Researcher: The site on hydrogenase assembly protein HupF mixes nonpolar side chains with a histidine, several glutamates and exposed backbone. How does a minibinder cover the greasy parts without stranding the polar groups?

The target sequence is: MCLGIPGRIVEIVDDSFDIAKVEVSGVKRNVSITLVRAEGIAPGDWVLVHVGFAMSKINEQEAMETQKALKLMGDPYTDELAMFHKSQIE

The starting binder is: SPLDEYAEQFLADFREFMREYAGDRDMQRLALRALRKFLRNAEPSPVSEENKQALRDALQKYEDRFNAQ

A model of the two together, with the target as the first chain:
Amino acid sequence: MCLGIPGRIVEIVDDSFDIAKVEVSGVKRNVSITLVRAEGIAPGDWVLVHVGFAMSKINEQEAMETQKALKLMGDPYTDELAMFHKSQIE
Amino acid sequence: SPLDEYAEQFLADFREFMREYAGDRDMQRLALRALRKFLRNAEPSPVSEENKQALRDALQKYEDRFNAQ
């Protein structure tokens, strides 16, 4: 699903490998930040996450708008959350 | 490459989304914003020129369609 899910950067796990820990609904997983490196990523920032990648940096209002839309979609949101929960980046 | 596979999947998902939500301008606006942000990040990345061009073409086509209502 192309919207991705809003997540919050908790920490930069390994800056040299472009890995950050992202929290979505209380679950934390490592995510590649290769695509968003040029935007500047720091703890507390919001990102859209899809398939183990942070696709873009978003502000808090965009995160809220996206979350509202995702909840209206139902099954696509549930599937994306399940994919995030299963993702493991060492 | 993993980034090219991701770009191809994103674009396929985007096209399916725009078809599914053809009557929902709010959802389409969000998807177009996601494509625009993704393309902006893909341009300086190691994504292939082929996939960058596919993203540019999609953005132009679907923004034009959206604006024409």

Modeller: It mainly uses two helices. All structures and outcomes here are computed, with a model's rating of the interface standing in for measurement.

Researcher: Binder Leu3, in the first helix, rests against target Leu35 and Phe53. What does Leu3→Phe do?

Modeller: Predicted binding is reduced, so leucine stays. No reliable pose emerges to explain why.

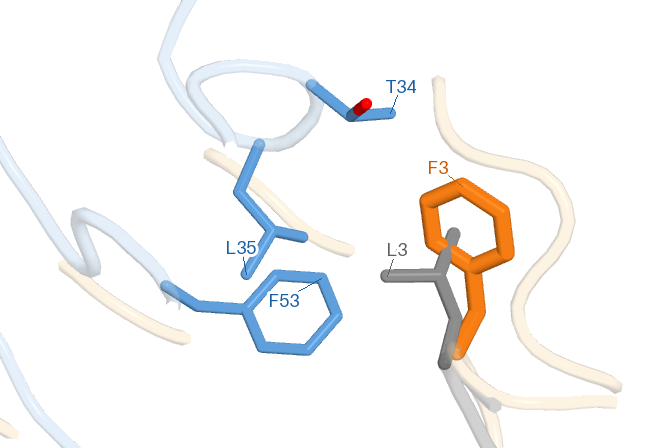
Leu3→Phe is overlaid on the earlier pose near target Thr34, Leu35 and Phe53, with the old side chain gray, the new orange and target residues blue. Here and below, any dashes link polar atoms that lie close in one sampled model; a bond that most other predictions lack is treated as absent in the text.

Researcher: And Ala34→Thr in the second helix, where alanine grazes target Cys2?

Modeller: Predicted binding is essentially unchanged, and alanine stays. Threonine reaches target Leu3 and Met55, but losses elsewhere, including binder Arg33's salt bridge to target Glu65, may offset that.

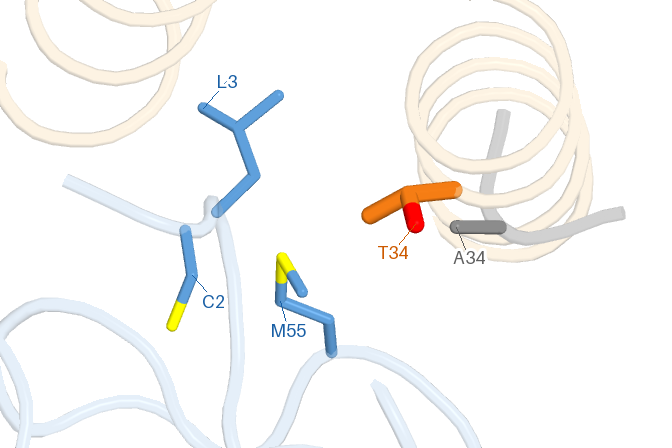
Ala34→Thr is shown with target Cys2, Leu3 and Met55.

Researcher: Binder Asp13 touches target Cys2 and hydrogen-bonds to His50 and the Met1 backbone. What about Asp13→Glu?

Modeller: The modelled interaction gets much stronger, making this the running best. Glutamate keeps the histidine bond and packs against target Met1 and His50, while binder Tyr6 gains a bond to the His50 backbone. The extra methylene probably lets the carboxylate sit more comfortably.

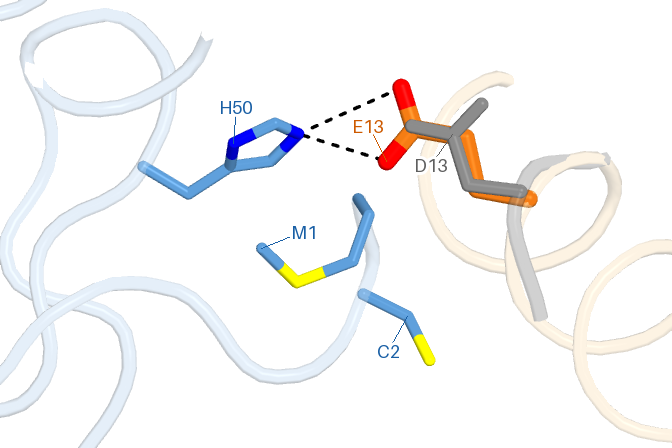
Asp13→Glu is shown with target Met1, Cys2 and His50.

Researcher: How about Glu13→Asp + Leu30→Phe + Ala34→Ile? Glutamate holds target Met1 and His50; the other two only brush target Leu3 and its surroundings.

Modeller: That design scores below the running best. Phe30 reaches target Thr66, Leu70 and Met73, and Ile34 meets target Leu3 and Met55. Shortening residue 13 plausibly outweighs the added packing, though the effects aren't separated.

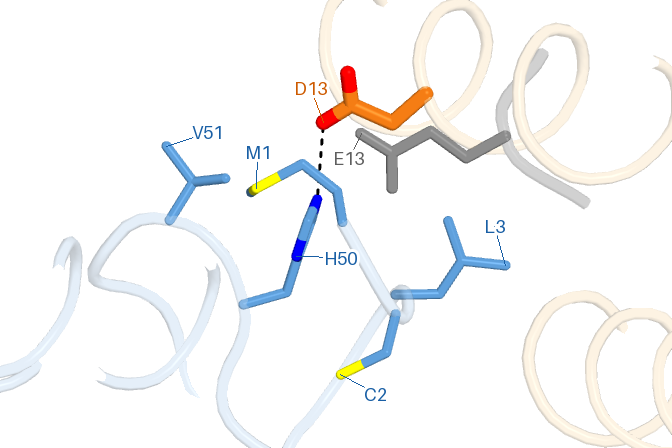
Glu13→Asp is shown with target Met1, Cys2 and His50.

Researcher: Binder Leu30 lightly touches target Leu3, Glu65 and Ala69. What happens with Leu30→His?

Modeller: Predicted binding is sharply reduced. Without a trustworthy pose, the cost of partly burying a polar ring is only a guess at the cause.

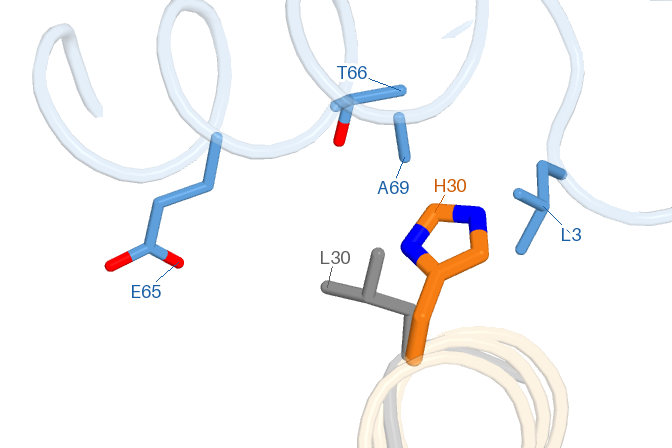
Leu30→His is overlaid on the earlier pose near target Leu3, Glu65, Thr66 and Ala69.

Researcher: And Pro44→Ile, in a binder loop that skims target Ala38?

Modeller: It is predicted to be harmless, but isn't kept. Isoleucine also only skims Ala38, so the position seems peripheral.

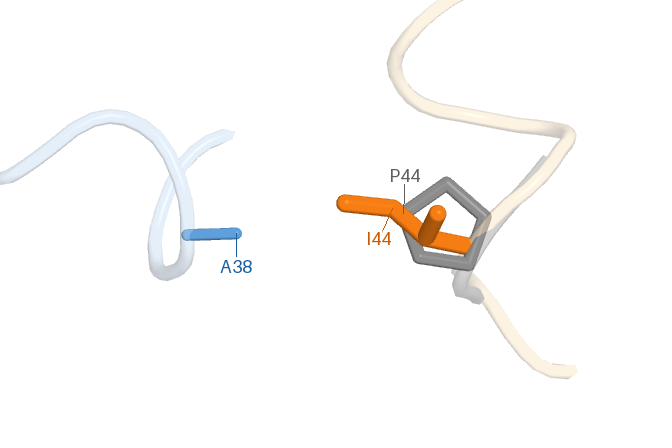
Pro44→Ile is shown with target Ala38.

Researcher: With Glu13 in place, binder Leu3 contacts target Thr34, Leu35 and Phe53. How does Leu3→Phe fare here?

Modeller: It scores far below the running best. The ring keeps those partners, but binder Glu13 loses packing against target His50, and binder Phe17 against target Met1. Its bulk may displace the helix.

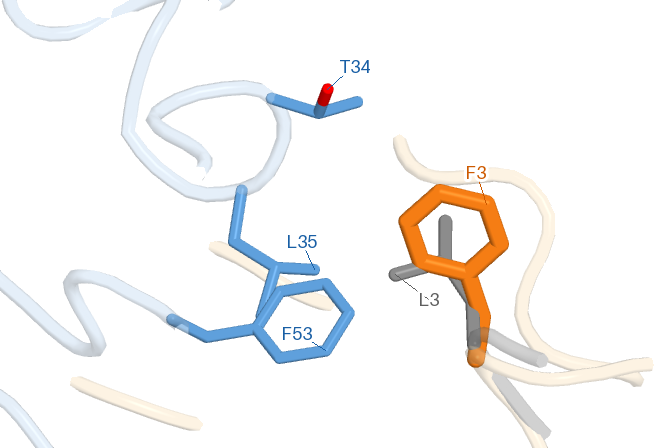
Leu3→Phe is shown with target Thr34, Leu35 and Phe53.

Researcher: Binder Tyr6 touches target Leu35, His50, Val51, Phe53 and Met55, and bonds to the His50 backbone. What does Tyr6→Leu do?

Modeller: Predicted binding is improved, and this becomes the running best. Leucine touches only target Phe53, while binder Glu13 gains contact with target Cys2. A smaller side chain may let the helix settle better, despite having fewer partners.

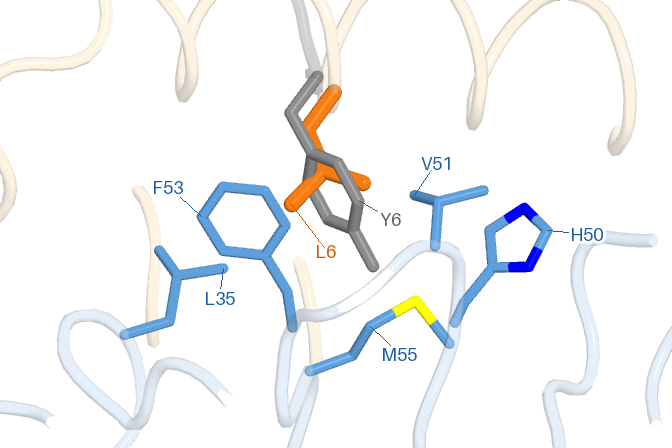
Tyr6→Leu is shown with target Leu35, His50, Val51, Phe53 and Met55.

Researcher: What about Phe38→Ile, where the ring lies against target Leu35 and Met55?

Modeller: The modelled interaction gets much weaker. Isoleucine retains only Met55, and binder Leu3 also loses target Leu35. A short, branched side chain probably cannot span this patch.

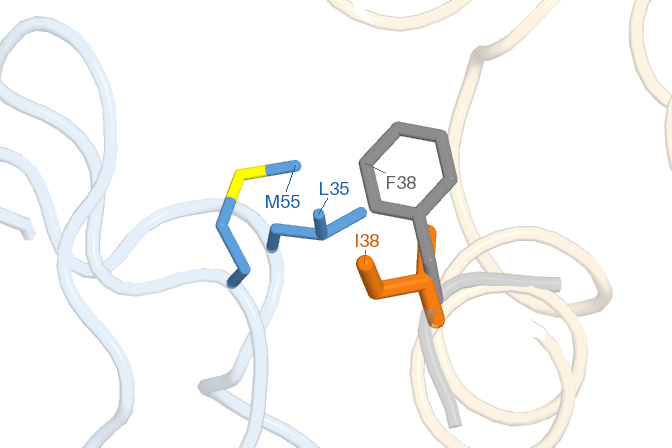
Phe38→Ile is shown with target Leu35 and Met55.

Researcher: Consider Glu13→Met + Ala31→Ile + Asn41→Met. Glutamate contacts target Met1, Cys2 and His50, and alanine grazes target Cys2 and Leu3. Asparagine touches target Leu35 and hydrogen-bonds to Glu39 and the Met55 backbone.

Modeller: The design is far inferior by the score. The binder sits differently, with Met13 and Ile31 on target Phe53, and Met41 on target Ser16 and Phe17. Losing directional hydrogen bonds on both helices may remove what positions it.

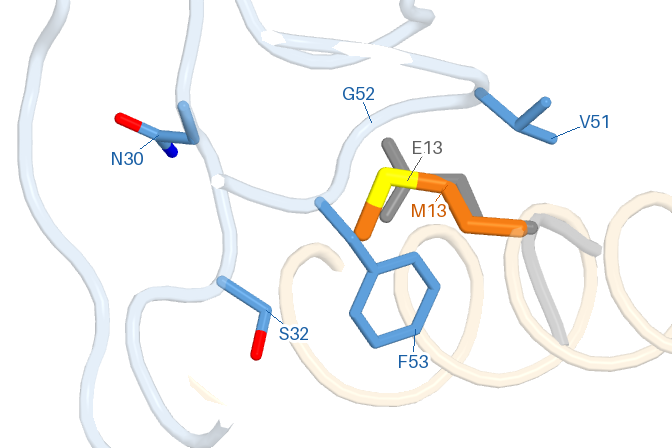
Glu13→Met is shown near target Gly52 and Phe53, with the old binder overlaid on the new pose.

Researcher: And Asn41→Met alone, replacing that partner of target Glu39 and Met55?

Modeller: It is predicted to be very harmful. Methionine lies against target Leu35, Val36, Glu39 and Ser56 but makes neither hydrogen bond. Extra packing apparently cannot pay for leaving polar groups unpaired.

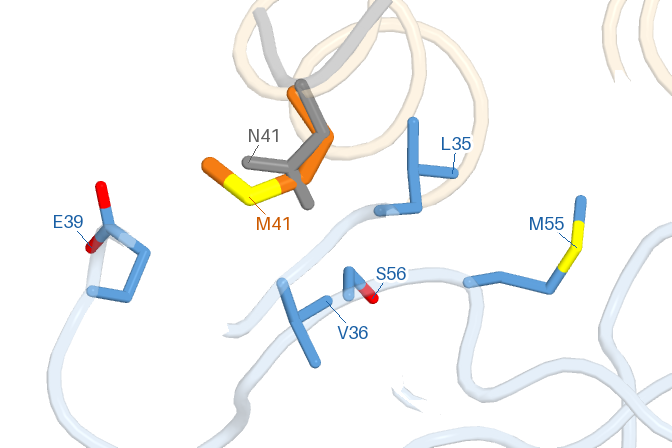
Asn41→Met is shown with target Leu35, Val36, Glu39, Met55 and Ser56.

Researcher: What about Glu13→Asp + Arg33→Tyr + Asn41→Glu? Arginine touches target Glu62 and pairs with Glu65; the others bond to target His50, Glu39 and Met55.

Modeller: Predicted binding is greatly reduced. The pose shifts: Asp13 pairs with target Arg29, Tyr33 meets target Thr34, and Glu41 meets target Phe17. The site's glutamates may repel the more negative binder.

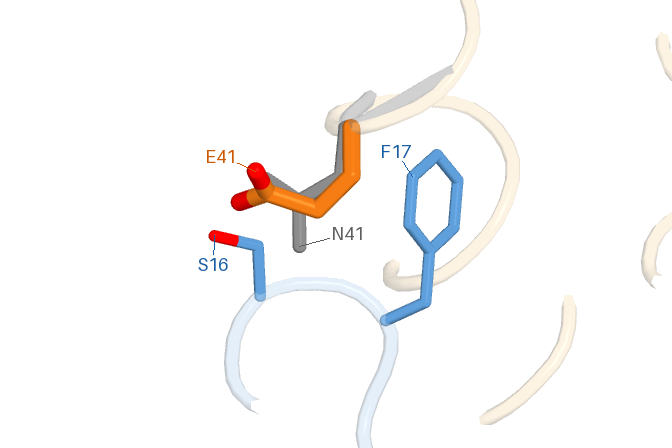
Asn41→Glu is shown near target Ser16 and Phe17, with the old binder overlaid on the new pose.

Researcher: The binder's own Phe17 covers target Met1, Cys2, Leu3 and Met73. How does Phe17→Leu fare?

Modeller: It scores below the running best. Leucine keeps Met1 and Leu3 but loses Cys2 and Met73, suggesting that the ring's reach links the target's N-terminus to the nearby helix.

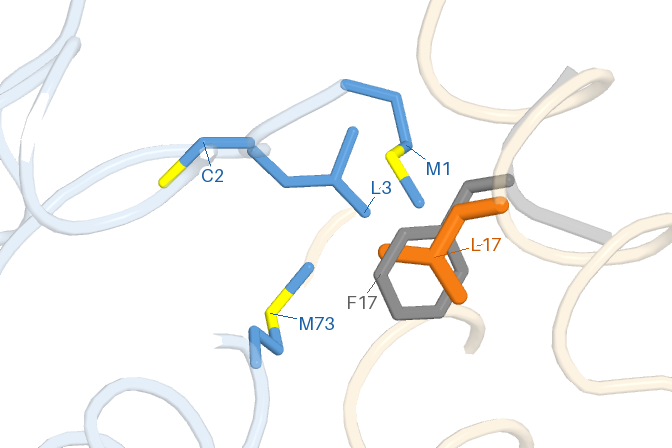
Phe17→Leu is shown with target Met1, Cys2, Leu3 and Met73.

Researcher: And Gln9→Leu + Tyr21→Val + Arg33→Tyr? Glutamine brushes target His50 and Val51, tyrosine touches target Met73, and arginine engages target Glu62 and Glu65.

Modeller: The modelled interaction gets far weaker. Leu9 packs against target Val51, but Val21 makes no lasting contact, and Tyr33 trades the salt bridge for a hydrogen bond to target Glu62. Either loss could be responsible.

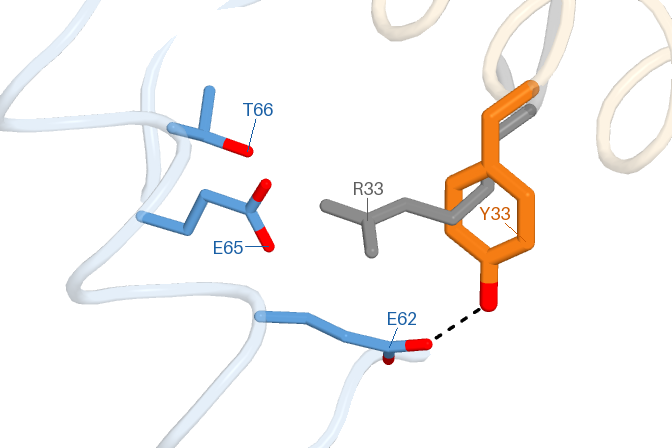
Arg33→Tyr is shown with target Glu62, Glu65 and Thr66.

Researcher: Binder Met27 sits against target Ala69 and Met73. What does Met27→Trp do?

Modeller: Predicted binding is strongly reduced. Tryptophan adds target Leu3 and Leu72, while binder Arg33 loses packing against target Glu62. The rigid ring may prop the second helix away.

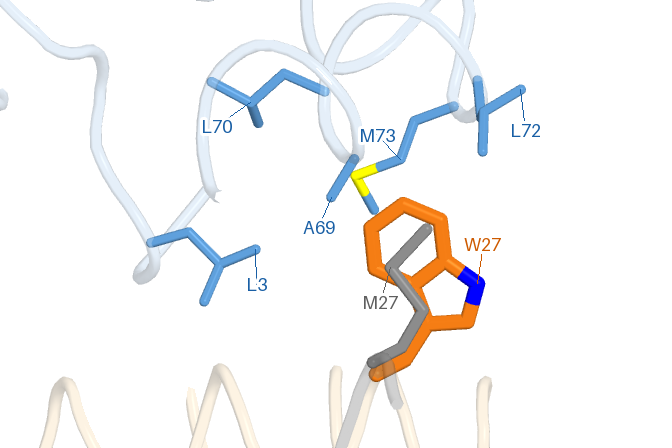
Met27→Trp is shown with target Leu3, Ala69, Leu72 and Met73.

Researcher: How about Phe10→Tyr + Asp26→Glu + Phe38→Tyr? Phe10 touches target Cys2 and Met55, Phe38 touches target Leu35 and Met55, and Asp26 has no consistent partner.

Modeller: This design is superior by the score and becomes the running best. Both rings keep their partners, Tyr10 hydrogen-bonds to the target's Cys2 backbone, and Glu26 stays unengaged. Binder Arg29 also gains a salt bridge to target Glu65. The new polar contacts plausibly help, but no single mutation can take credit.

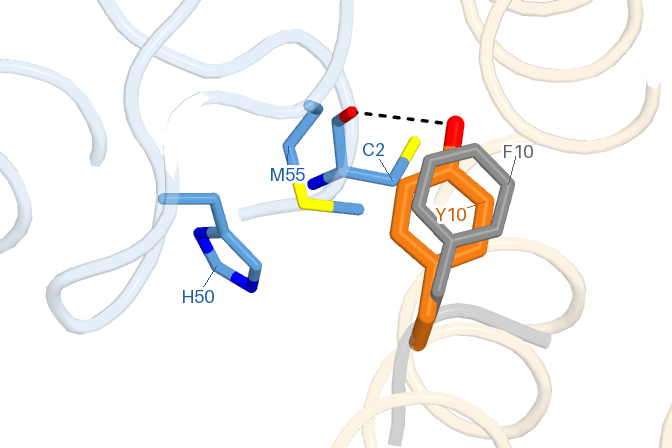
Phe10→Tyr is shown with target Cys2, His50 and Met55.

Researcher: And Tyr10→Phe + Glu13→Asp + Gly23→Asp? The first two bond to target Cys2 and His50, while the loop glycine sits off the interface.

Modeller: The modelled interaction gets weaker. Asp13 still bonds to His50, but the Cys2 bond and binder Arg29's salt bridge disappear. That fits a useful tyrosine hydroxyl, although either aspartate could also contribute.

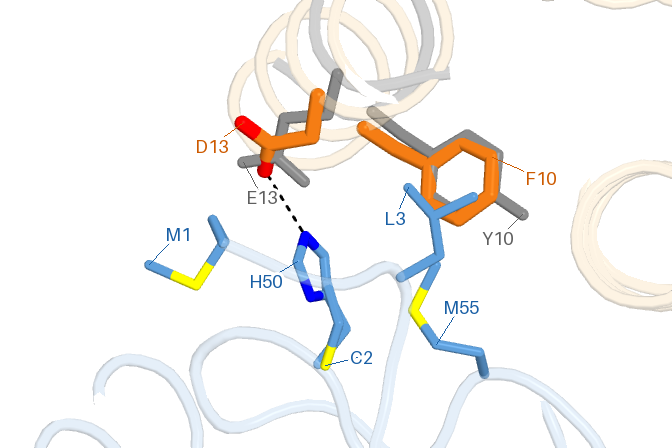
Tyr10→Phe + Glu13→Asp is shown with target Met1, Cys2, Leu3, His50 and Met55.

Researcher: Which design is best overall?

Modeller: The one carrying Tyr6→Leu + Phe10→Tyr + Asp13→Glu + Asp26→Glu + Phe38→Tyr. It scores far above the start, with a confidently predicted interface.

Its sequence is: SPLDELAEQYLAEFREFMREYAGDREMQRLALRALRKYLRNAEPSPVSEENKQALRDALQKYEDRFNAQ

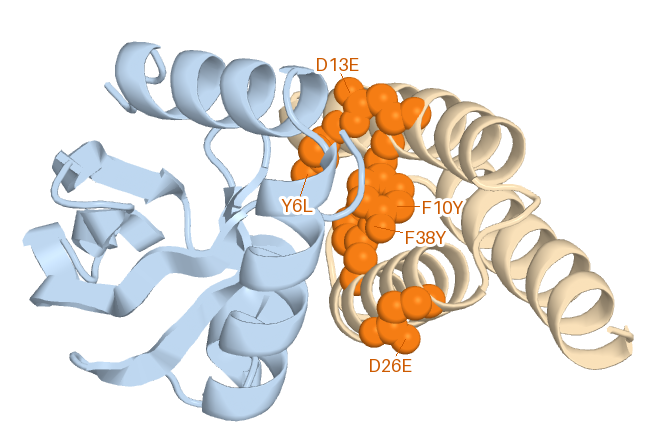
The final complex shows the target in pale blue, the binder in pale orange and the changed side chains as orange spheres.

Researcher: What does this target want from a binder?

Modeller: The predictions favor well-placed polar anchors: binder Glu13 for target His50, Asn41 for target Glu39 and the Met55 backbone, and probably Tyr10 for the target's Cys2 backbone. Binder Arg29, Arg33 and Lys37 complement target Glu62 and Glu65, though their individual contributions aren't isolated.

Around these, the predictions favor fitted packing: leucines at binder positions 3 and 6 beside target Phe53, an aromatic ring at 17 reaching target Cys2 and Met73, another at 38 across target Leu35 and Met55, and flexible methionine at 27. They argue against bulky rings at binder positions 3 and 27, histidine at 30, smaller side chains at 17 and 38, and trading Asn41's hydrogen bonds for more nonpolar contact.